# Fitting a nanobody to a DUF2922 protein

A loop phenylalanine, with a leucine beside it, marks this site on a DUF2922 domain-containing protein from Lactiplantibacillus. More leucines from the neighbouring strands and helix continue the hydrophobic surface.

Target sequence: MKTLDLSFKTSTNKVHHLKLHYANDNLSKDVVSKAMADLAATKLFVKDGENLVAEPLAAKYVETIETPIVTAPKA

Starting nanobody: EVQLVESGGGLVQAGESLRLSCAASGSIFFLLAAGWYRQPPGKQREGVAAILADGITSYAESVKGRFAISKANAKNTVYLQMNSLRPEDTAVYYCKVSDILSSYWGQGTQVTVSS

In silico complex, binder last:
Amino acid sequence: MKTLDLSFKTSTNKVHHLKLHYANDNLSKDVVSKAMADLAATKLFVKDGENLVAEPLAAKYVETIETPIVTAPKA
Amino acid sequence: EVQLVESGGGLVQAGESLRLSCAASGSIFFLLAAGWYRQPPGKQREGVAAILADGITSYAESVKGRFAISKANAKNTVYLQMNSLRPEDTAVYYCKVSDILSSYWGQGTQVTVSS
């Protein structure tokens, strides 16, 4: 299962990860970059005095692949 | 095309509650954030409450403790529960929904709180 991981620098120089589940992975750089910039521009996502989406940092697809090495005896 | 349908506004007395709903048509499966904004008479639109895709919420100081934002992903709907309403809460309330592709605004719903 792939997730889209958007990371932001917070107003206290921490990193906040916003993870989204997607069915496809063909989003362009421009589309993703604009979405992150628009979110940062709202300045409404403040928790405990910290803006969680102050500055876009990165966007990446994350996929976990499990490859079995040992499986319980066949049937 | 995504369309937002706001409901739940109206006229209430101070101290009462209202629940606003913002239902999205179509396929908003990439919800990035949602929020409620309000425009009081003769004033600029201001942010009221927001919720991120991961469930983190944020509120304007003037409504903190009285308003609660939530979402129902299965229904593509965002809610604003407004408790202990005051005349100062009188405004047109707009929902805004951002998915990864675009942002959408509702048409607005009037909330009037009489003393």

All structures and outcomes here come from computation, and none has been checked by experiment. Numbering is sequential along each chain, not by an antibody scheme. Each mutant is compared with the parent sequence, the best design so far, and its mutations are kept only where stated.

## Ala50→Val

The binder's Ala50, in CDR2, rests against target Leu44 and Phe45. Is valine likely to gain or lose affinity?

Result: Likely neither; predicted affinity holds. Val50 meets the same residues, so the extra methyl groups seem to fit without adding much.

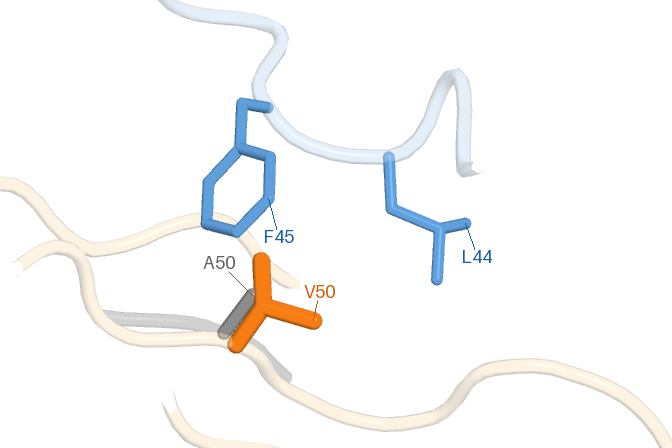
Ala50→Val beside target Leu44 and Phe45, with the old side chain gray, the new one orange and target residues blue. Throughout, dashed lines are the polar contacts of just the one model drawn; the text goes by what most predictions agree on, which may be fewer bonds.

## Phe30→Trp and Leu101→Phe

In the binder, CDR1's Phe30 lies against target Tyr22, and CDR3's Leu101 grazes target Leu27 and Val31. Where does this mutant land relative to the parent sequence?

Result: On par in the predictions. Trp30 stays on Tyr22 and Phe101 settles against Leu27 and Val31, but binder Ile100 loses target Leu4. Gains and losses may cancel.

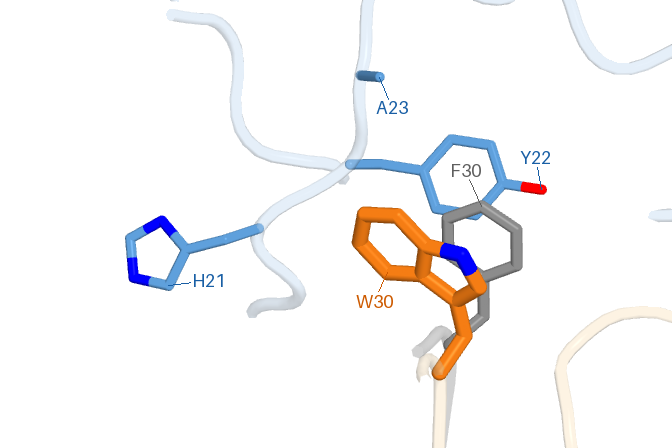
Phe30→Trp near target His21, Tyr22 and Ala23.

## Lys96→Asn

The binder's Lys96, in CDR3, only brushes target Thr42. How does the mutant's affinity compare?

Result: It is predicted to match the parent sequence closely. Asn96 makes no lasting contact, suggesting that the lysine's charge and reach contribute little.

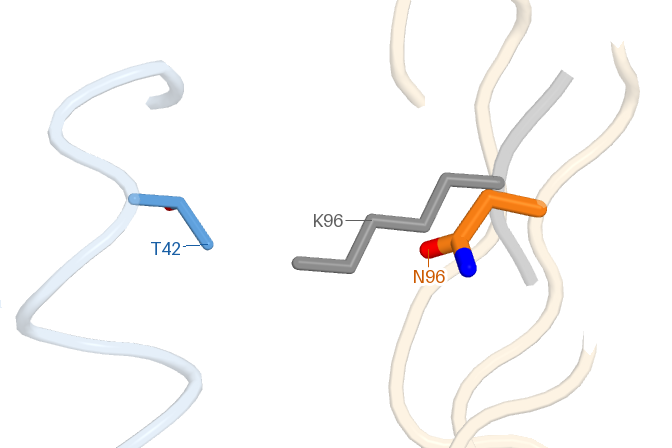
Lys96→Asn near target Thr42.

## Leu32→Asn

The binder's Leu32, in CDR1, nestles between target strand residues Leu18 and Leu20 and helix residues Ala35 and Leu39. Would asparagine make the complex more or less stable?

Result: Less stable, as modelled, with no reliable placement of the binder. Asparagine is close to leucine in size, but its amide would probably find no hydrogen-bond partners among these nonpolar side chains.

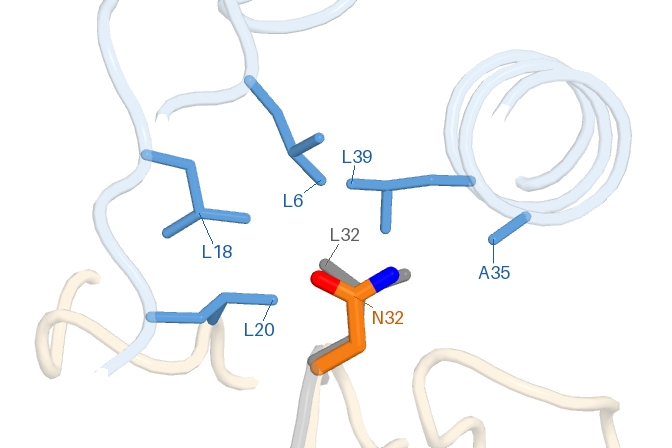
Leu32→Asn among target Leu6, Leu18, Leu20, Ala35 and Leu39.

## Ala33→Met

The binder's Ala33, in CDR1, touches target Phe45. What is methionine likely to do to binding?

Result: Likely nothing, by prediction. Met33 keeps Phe45 and reaches target Leu39, while binder Leu32 loses Leu39. One hydrophobic contact may simply replace another.

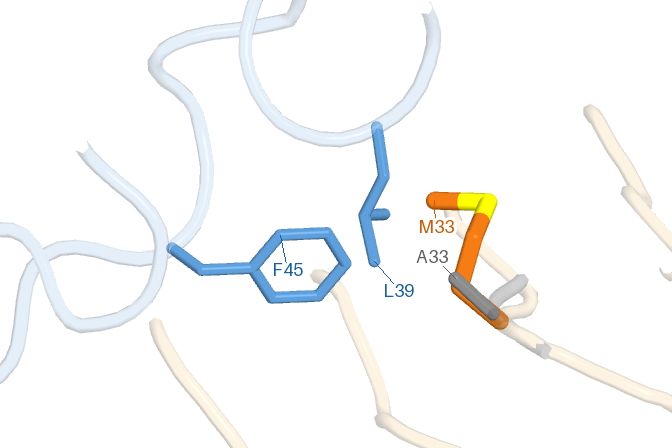
Ala33→Met beside target Leu39 and Phe45.

## Phe29→Tyr and Asp54→Asn

The binder's Phe29, in CDR1, skims target His21. Its Asp54, in CDR2, hydrogen-bonds to target His16 and leans on Leu18. Is this mutant likely to gain or lose affinity?

Result: Computed affinity stays about level. Tyr29 has no stable contact, Asn54 keeps Leu18 but drops the hydrogen bond, and binder Leu32 loses target Leu39. The bond to His16 appears dispensable, perhaps because water can replace it.

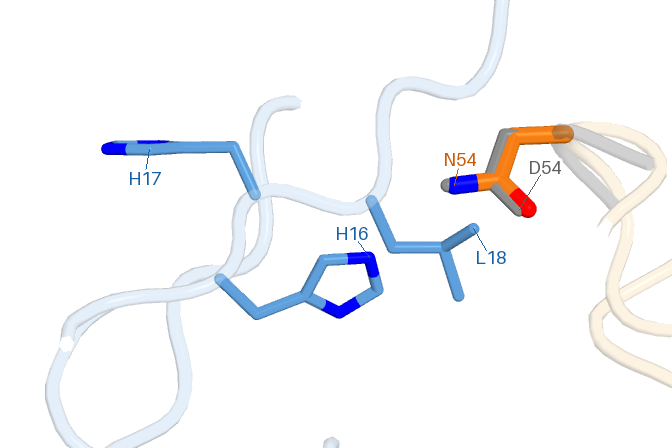
Asp54→Asn near target His16, His17 and Leu18.

## Leu32→Lys

This mutation puts a positive charge at binder Leu32, which touches target Leu18, Leu20, Ala35 and Leu39. Where does the mutant land?

Result: Far below the parent sequence in predicted binding, with no convincing docked arrangement. Burying a charge among leucines means stripping away its water, probably at a higher cost than for asparagine's neutral amide.

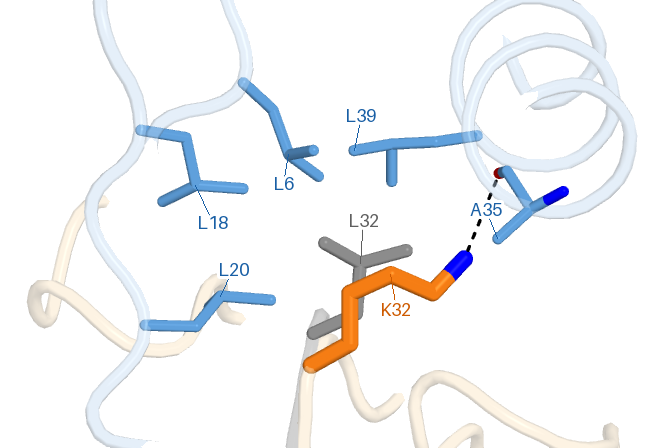
Leu32→Lys among target Leu6, Leu18, Leu20, Ala35 and Leu39.

## Ser58→Thr and Ser98→Phe

The binder's Ser58, in CDR2, hydrogen-bonds to the backbone of target Leu44 and Val46 and touches Phe45. Its Ser98, in CDR3, has no regular partner. How does the mutant's affinity compare?

Result: It is predicted to outperform the parent sequence, and both mutations are carried forward. Thr58 keeps the Leu44 bond, gives up the Val46 bond, and lies against Phe45, Val46 and Lys47. Phe98 covers target Leu39, Thr42 and Phe45, while binder Leu52 loses Leu39. Burying more nonpolar surface plausibly explains the gain, but neither mutation can claim it alone.

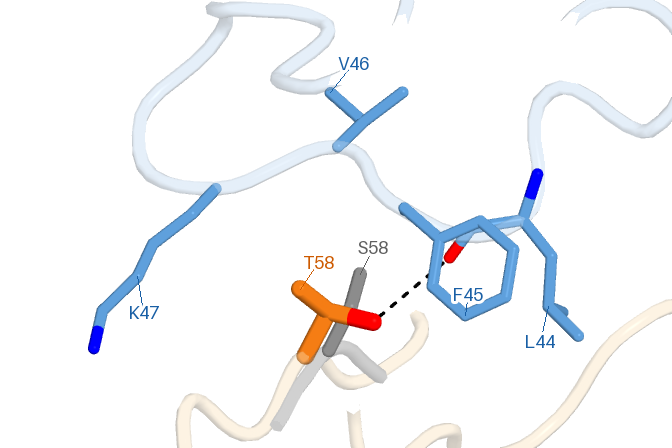
Ser58→Thr along target Leu44, Phe45, Val46 and Lys47.

## Ser103→Pro

The binder's Ser103, in CDR3, is just within reach of target Asp38. Would proline make the complex more or less stable?

Result: About equally stable in the model. Pro103 grazes target Lys34 and Asp38, and binder Ile56 picks up target His16. This peripheral position seems to tolerate a stiffer backbone.

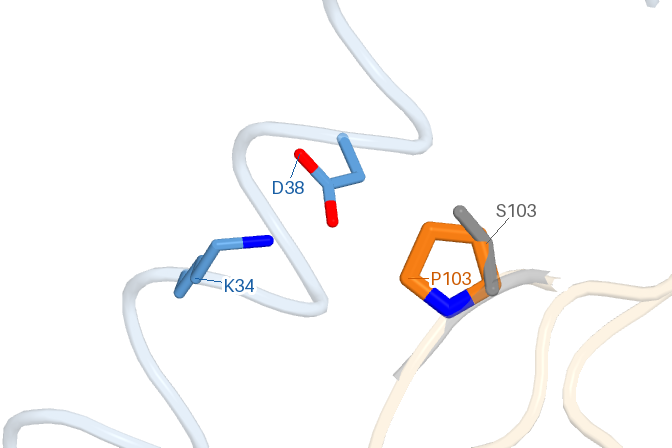
Ser103→Pro near target Lys34 and Asp38.

## Ile51→Glu

The binder's Ile51, in CDR2, makes only glancing contact with target Phe45. What is glutamate likely to do to binding?

Result: Little change is expected. Glu51 is just as marginal to Phe45, so its charge presumably stays outside the interface.

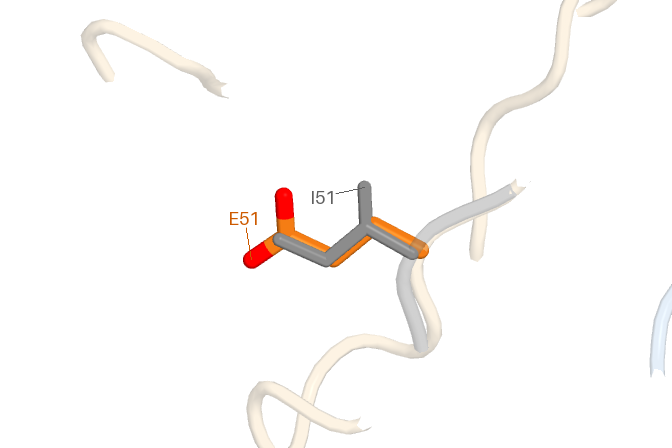
Ile51→Glu, with no target residue close enough to draw.

## Leu52→Phe and Ser103→Pro

The binder's Leu52, in CDR2, sits against target Leu18 and Phe45, while its Ser103 brushes target Asp38. Is this mutant likely to gain or lose affinity?

Result: Neither, according to the prediction. Phe52 keeps leucine's partners and adds target His16 and Val53, but binder Asp54 loses its hydrogen bond to His16. Pro103 again grazes Lys34 and Asp38. Since proline alone changes little, the larger ring appears tolerated without benefit.

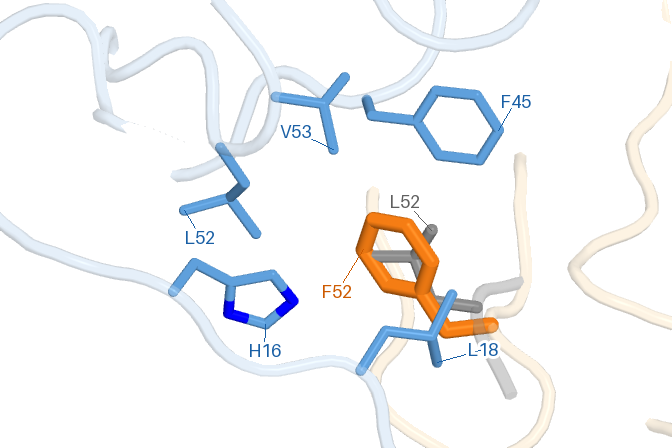
Binder Leu52→Phe among target His16, Leu18, Phe45, Leu52 and Val53.

## Ile56→Thr and Phe98→Ser

The binder's Ile56, in CDR2, contacts the target's Leu52, and binder Phe98 covers target Leu39, Thr42 and Phe45. Where does this mutant land?

Result: Below the parent sequence in computed binding. Thr56 only skims target His16, Lys47 and Leu52, and Ser98 has no persistent contact. The drop fits a useful role for the phenylalanine ring, although losing isoleucine could also be responsible.

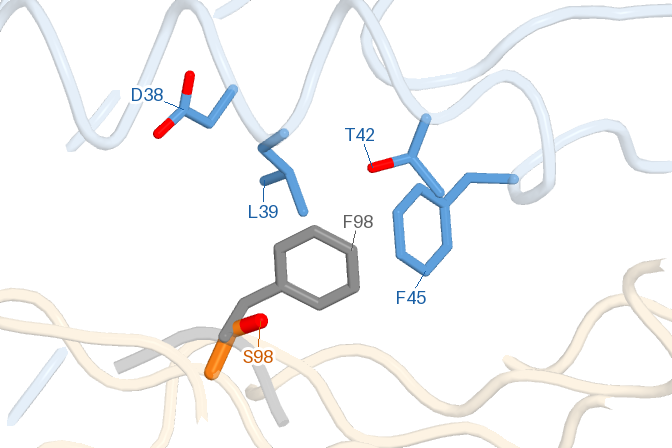
Phe98→Ser near target Asp38, Leu39, Thr42 and Phe45.

## Asp99→Arg

The binder's Asp99, in CDR3, hardly reaches target Ala35. How does affinity compare with the charge reversed?

Result: The prediction closely matches the parent sequence. Arg99 is equally loose against Ala35, so either charge probably remains in water.

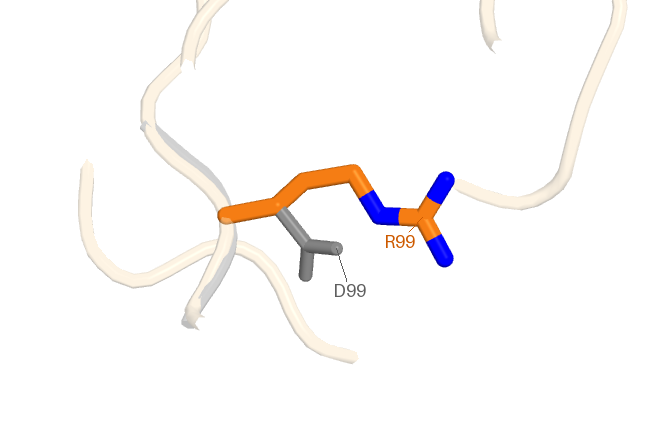
Asp99→Arg, with no target residue near enough to show.

## Leu101→Ile

The binder's Leu101 lightly touches target Leu27 and Val31. Would isoleucine make the complex more or less stable?

Result: Modelled stability is about the same. Ile101 makes the same faint contacts, which are probably too loose for branching to matter.

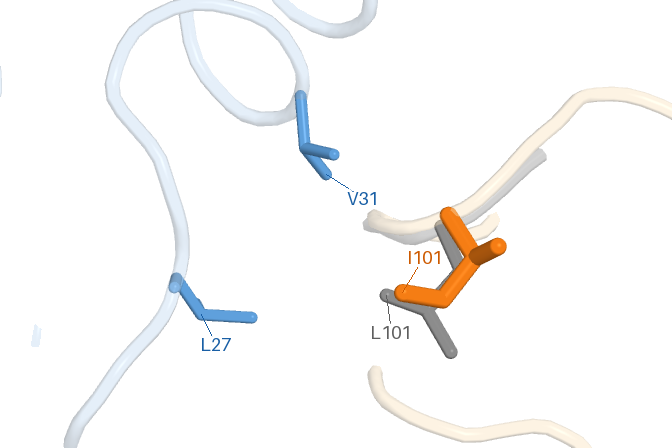
Leu101→Ile near target Leu27 and Val31.

## Thr57→Val

The binder's Thr57, in CDR2, grazes target Lys47. What is swapping its hydroxyl for a methyl likely to do to binding?

Result: Nothing appreciable is predicted. Val57 also grazes Lys47, and binder Phe98 gains contact with target Asp38. The hydroxyl seems unimportant to the interface.

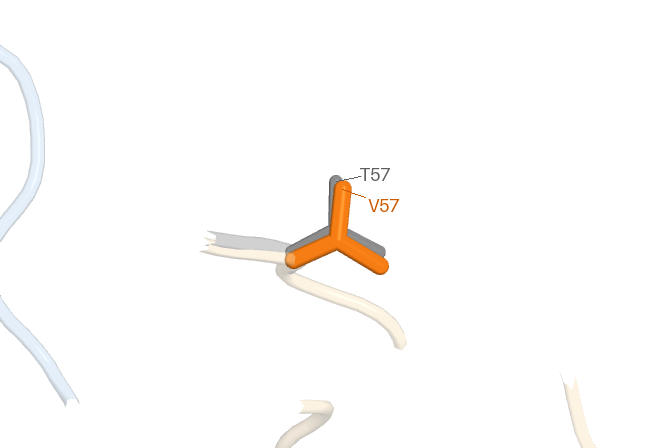
Thr57→Val, with no target residue within drawing range.

## Leu32→Asp and Leu52→Val

In the current parent sequence, binder Leu32 touches target Leu6, Leu20 and Leu39, and binder Leu52 touches target Leu18 and Phe45. Is this mutant likely to gain or lose affinity?

Result: A large loss is predicted, and the binder cannot be placed with confidence. A buried aspartate is the likelier cause, given how asparagine and lysine fare at position 32. The shorter valine may contribute, but it is not tried alone.

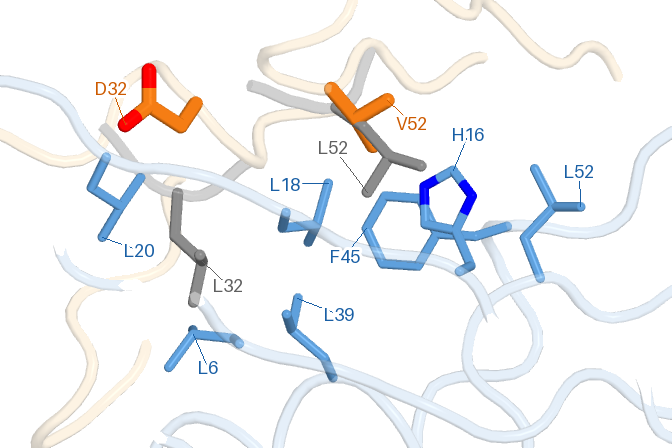
Binder Leu32→Asp and Leu52→Val laid onto the parent sequence's pose, near target Leu6, Leu18, Leu20, Leu39 and Phe45.

## Phe30→Leu

The binder's Phe30 rests on target Tyr22. Where does a leucine mutant land relative to the parent sequence?

Result: Far above it in predicted binding, and the mutation is carried forward. Leu30 keeps Tyr22 and also reaches target Leu20. A smaller, branched side chain may fit against the strand where the flat rings of phenylalanine and tryptophan do not, though the added contact may not explain so large a gain.

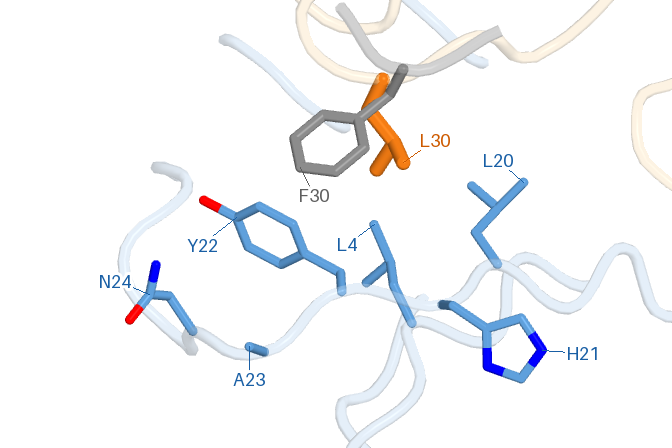
Phe30→Leu near target Leu4, Leu20, His21 and Tyr22.

## The final design

The best design carries Phe30→Leu, Ser58→Thr and Ser98→Phe. It is predicted to bind far better than the starting nanobody, with moderate confidence in the modelled interface.

Final sequence: EVQLVESGGGLVQAGESLRLSCAASGSIFLLLAAGWYRQPPGKQREGVAAILADGITTYAESVKGRFAISKANAKNTVYLQMNSLRPEDTAVYYCKVFDILSSYWGQGTQVTVSS

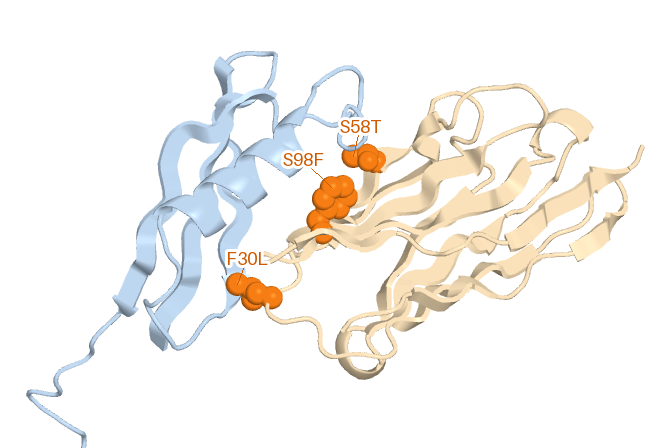
The final complex, with the target pale blue, the binder pale orange and the mutated side chains as orange spheres.

## What this target wants from a binder

The predictions favor nonpolar side chains across the target's leucine-rich surface. Leucine at binder position 32 fits among target Leu6, Leu20 and Leu39. At position 30, leucine is preferred to phenylalanine against target Leu20 and Tyr22.

Target Leu44 and Phe45 form the other focus, covered by binder Ala33, Tyr37, Ala50 and Leu52. Here the predictions favor a pairing: an aromatic ring at position 98 that spans Leu39, Thr42 and Phe45, with a threonine at 58 that hydrogen-bonds to the loop backbone. Hydrophobic Ile56 is worth keeping, though its role is not isolated. The final model also joins binder Asp54 to target His16, a seemingly optional hydrogen bond, and binder Lys64 to target Asp48, a salt bridge that no mutant probes.

Above all, the predictions argue against polar or charged residues at position 32, and against replacing Ile56 and Phe98 together with small polar ones. Extra bulk at binder positions 33, 50 and 52 brings no computed gain, nor do the changes tried at peripheral positions 51, 57, 96, 99, 101 and 103.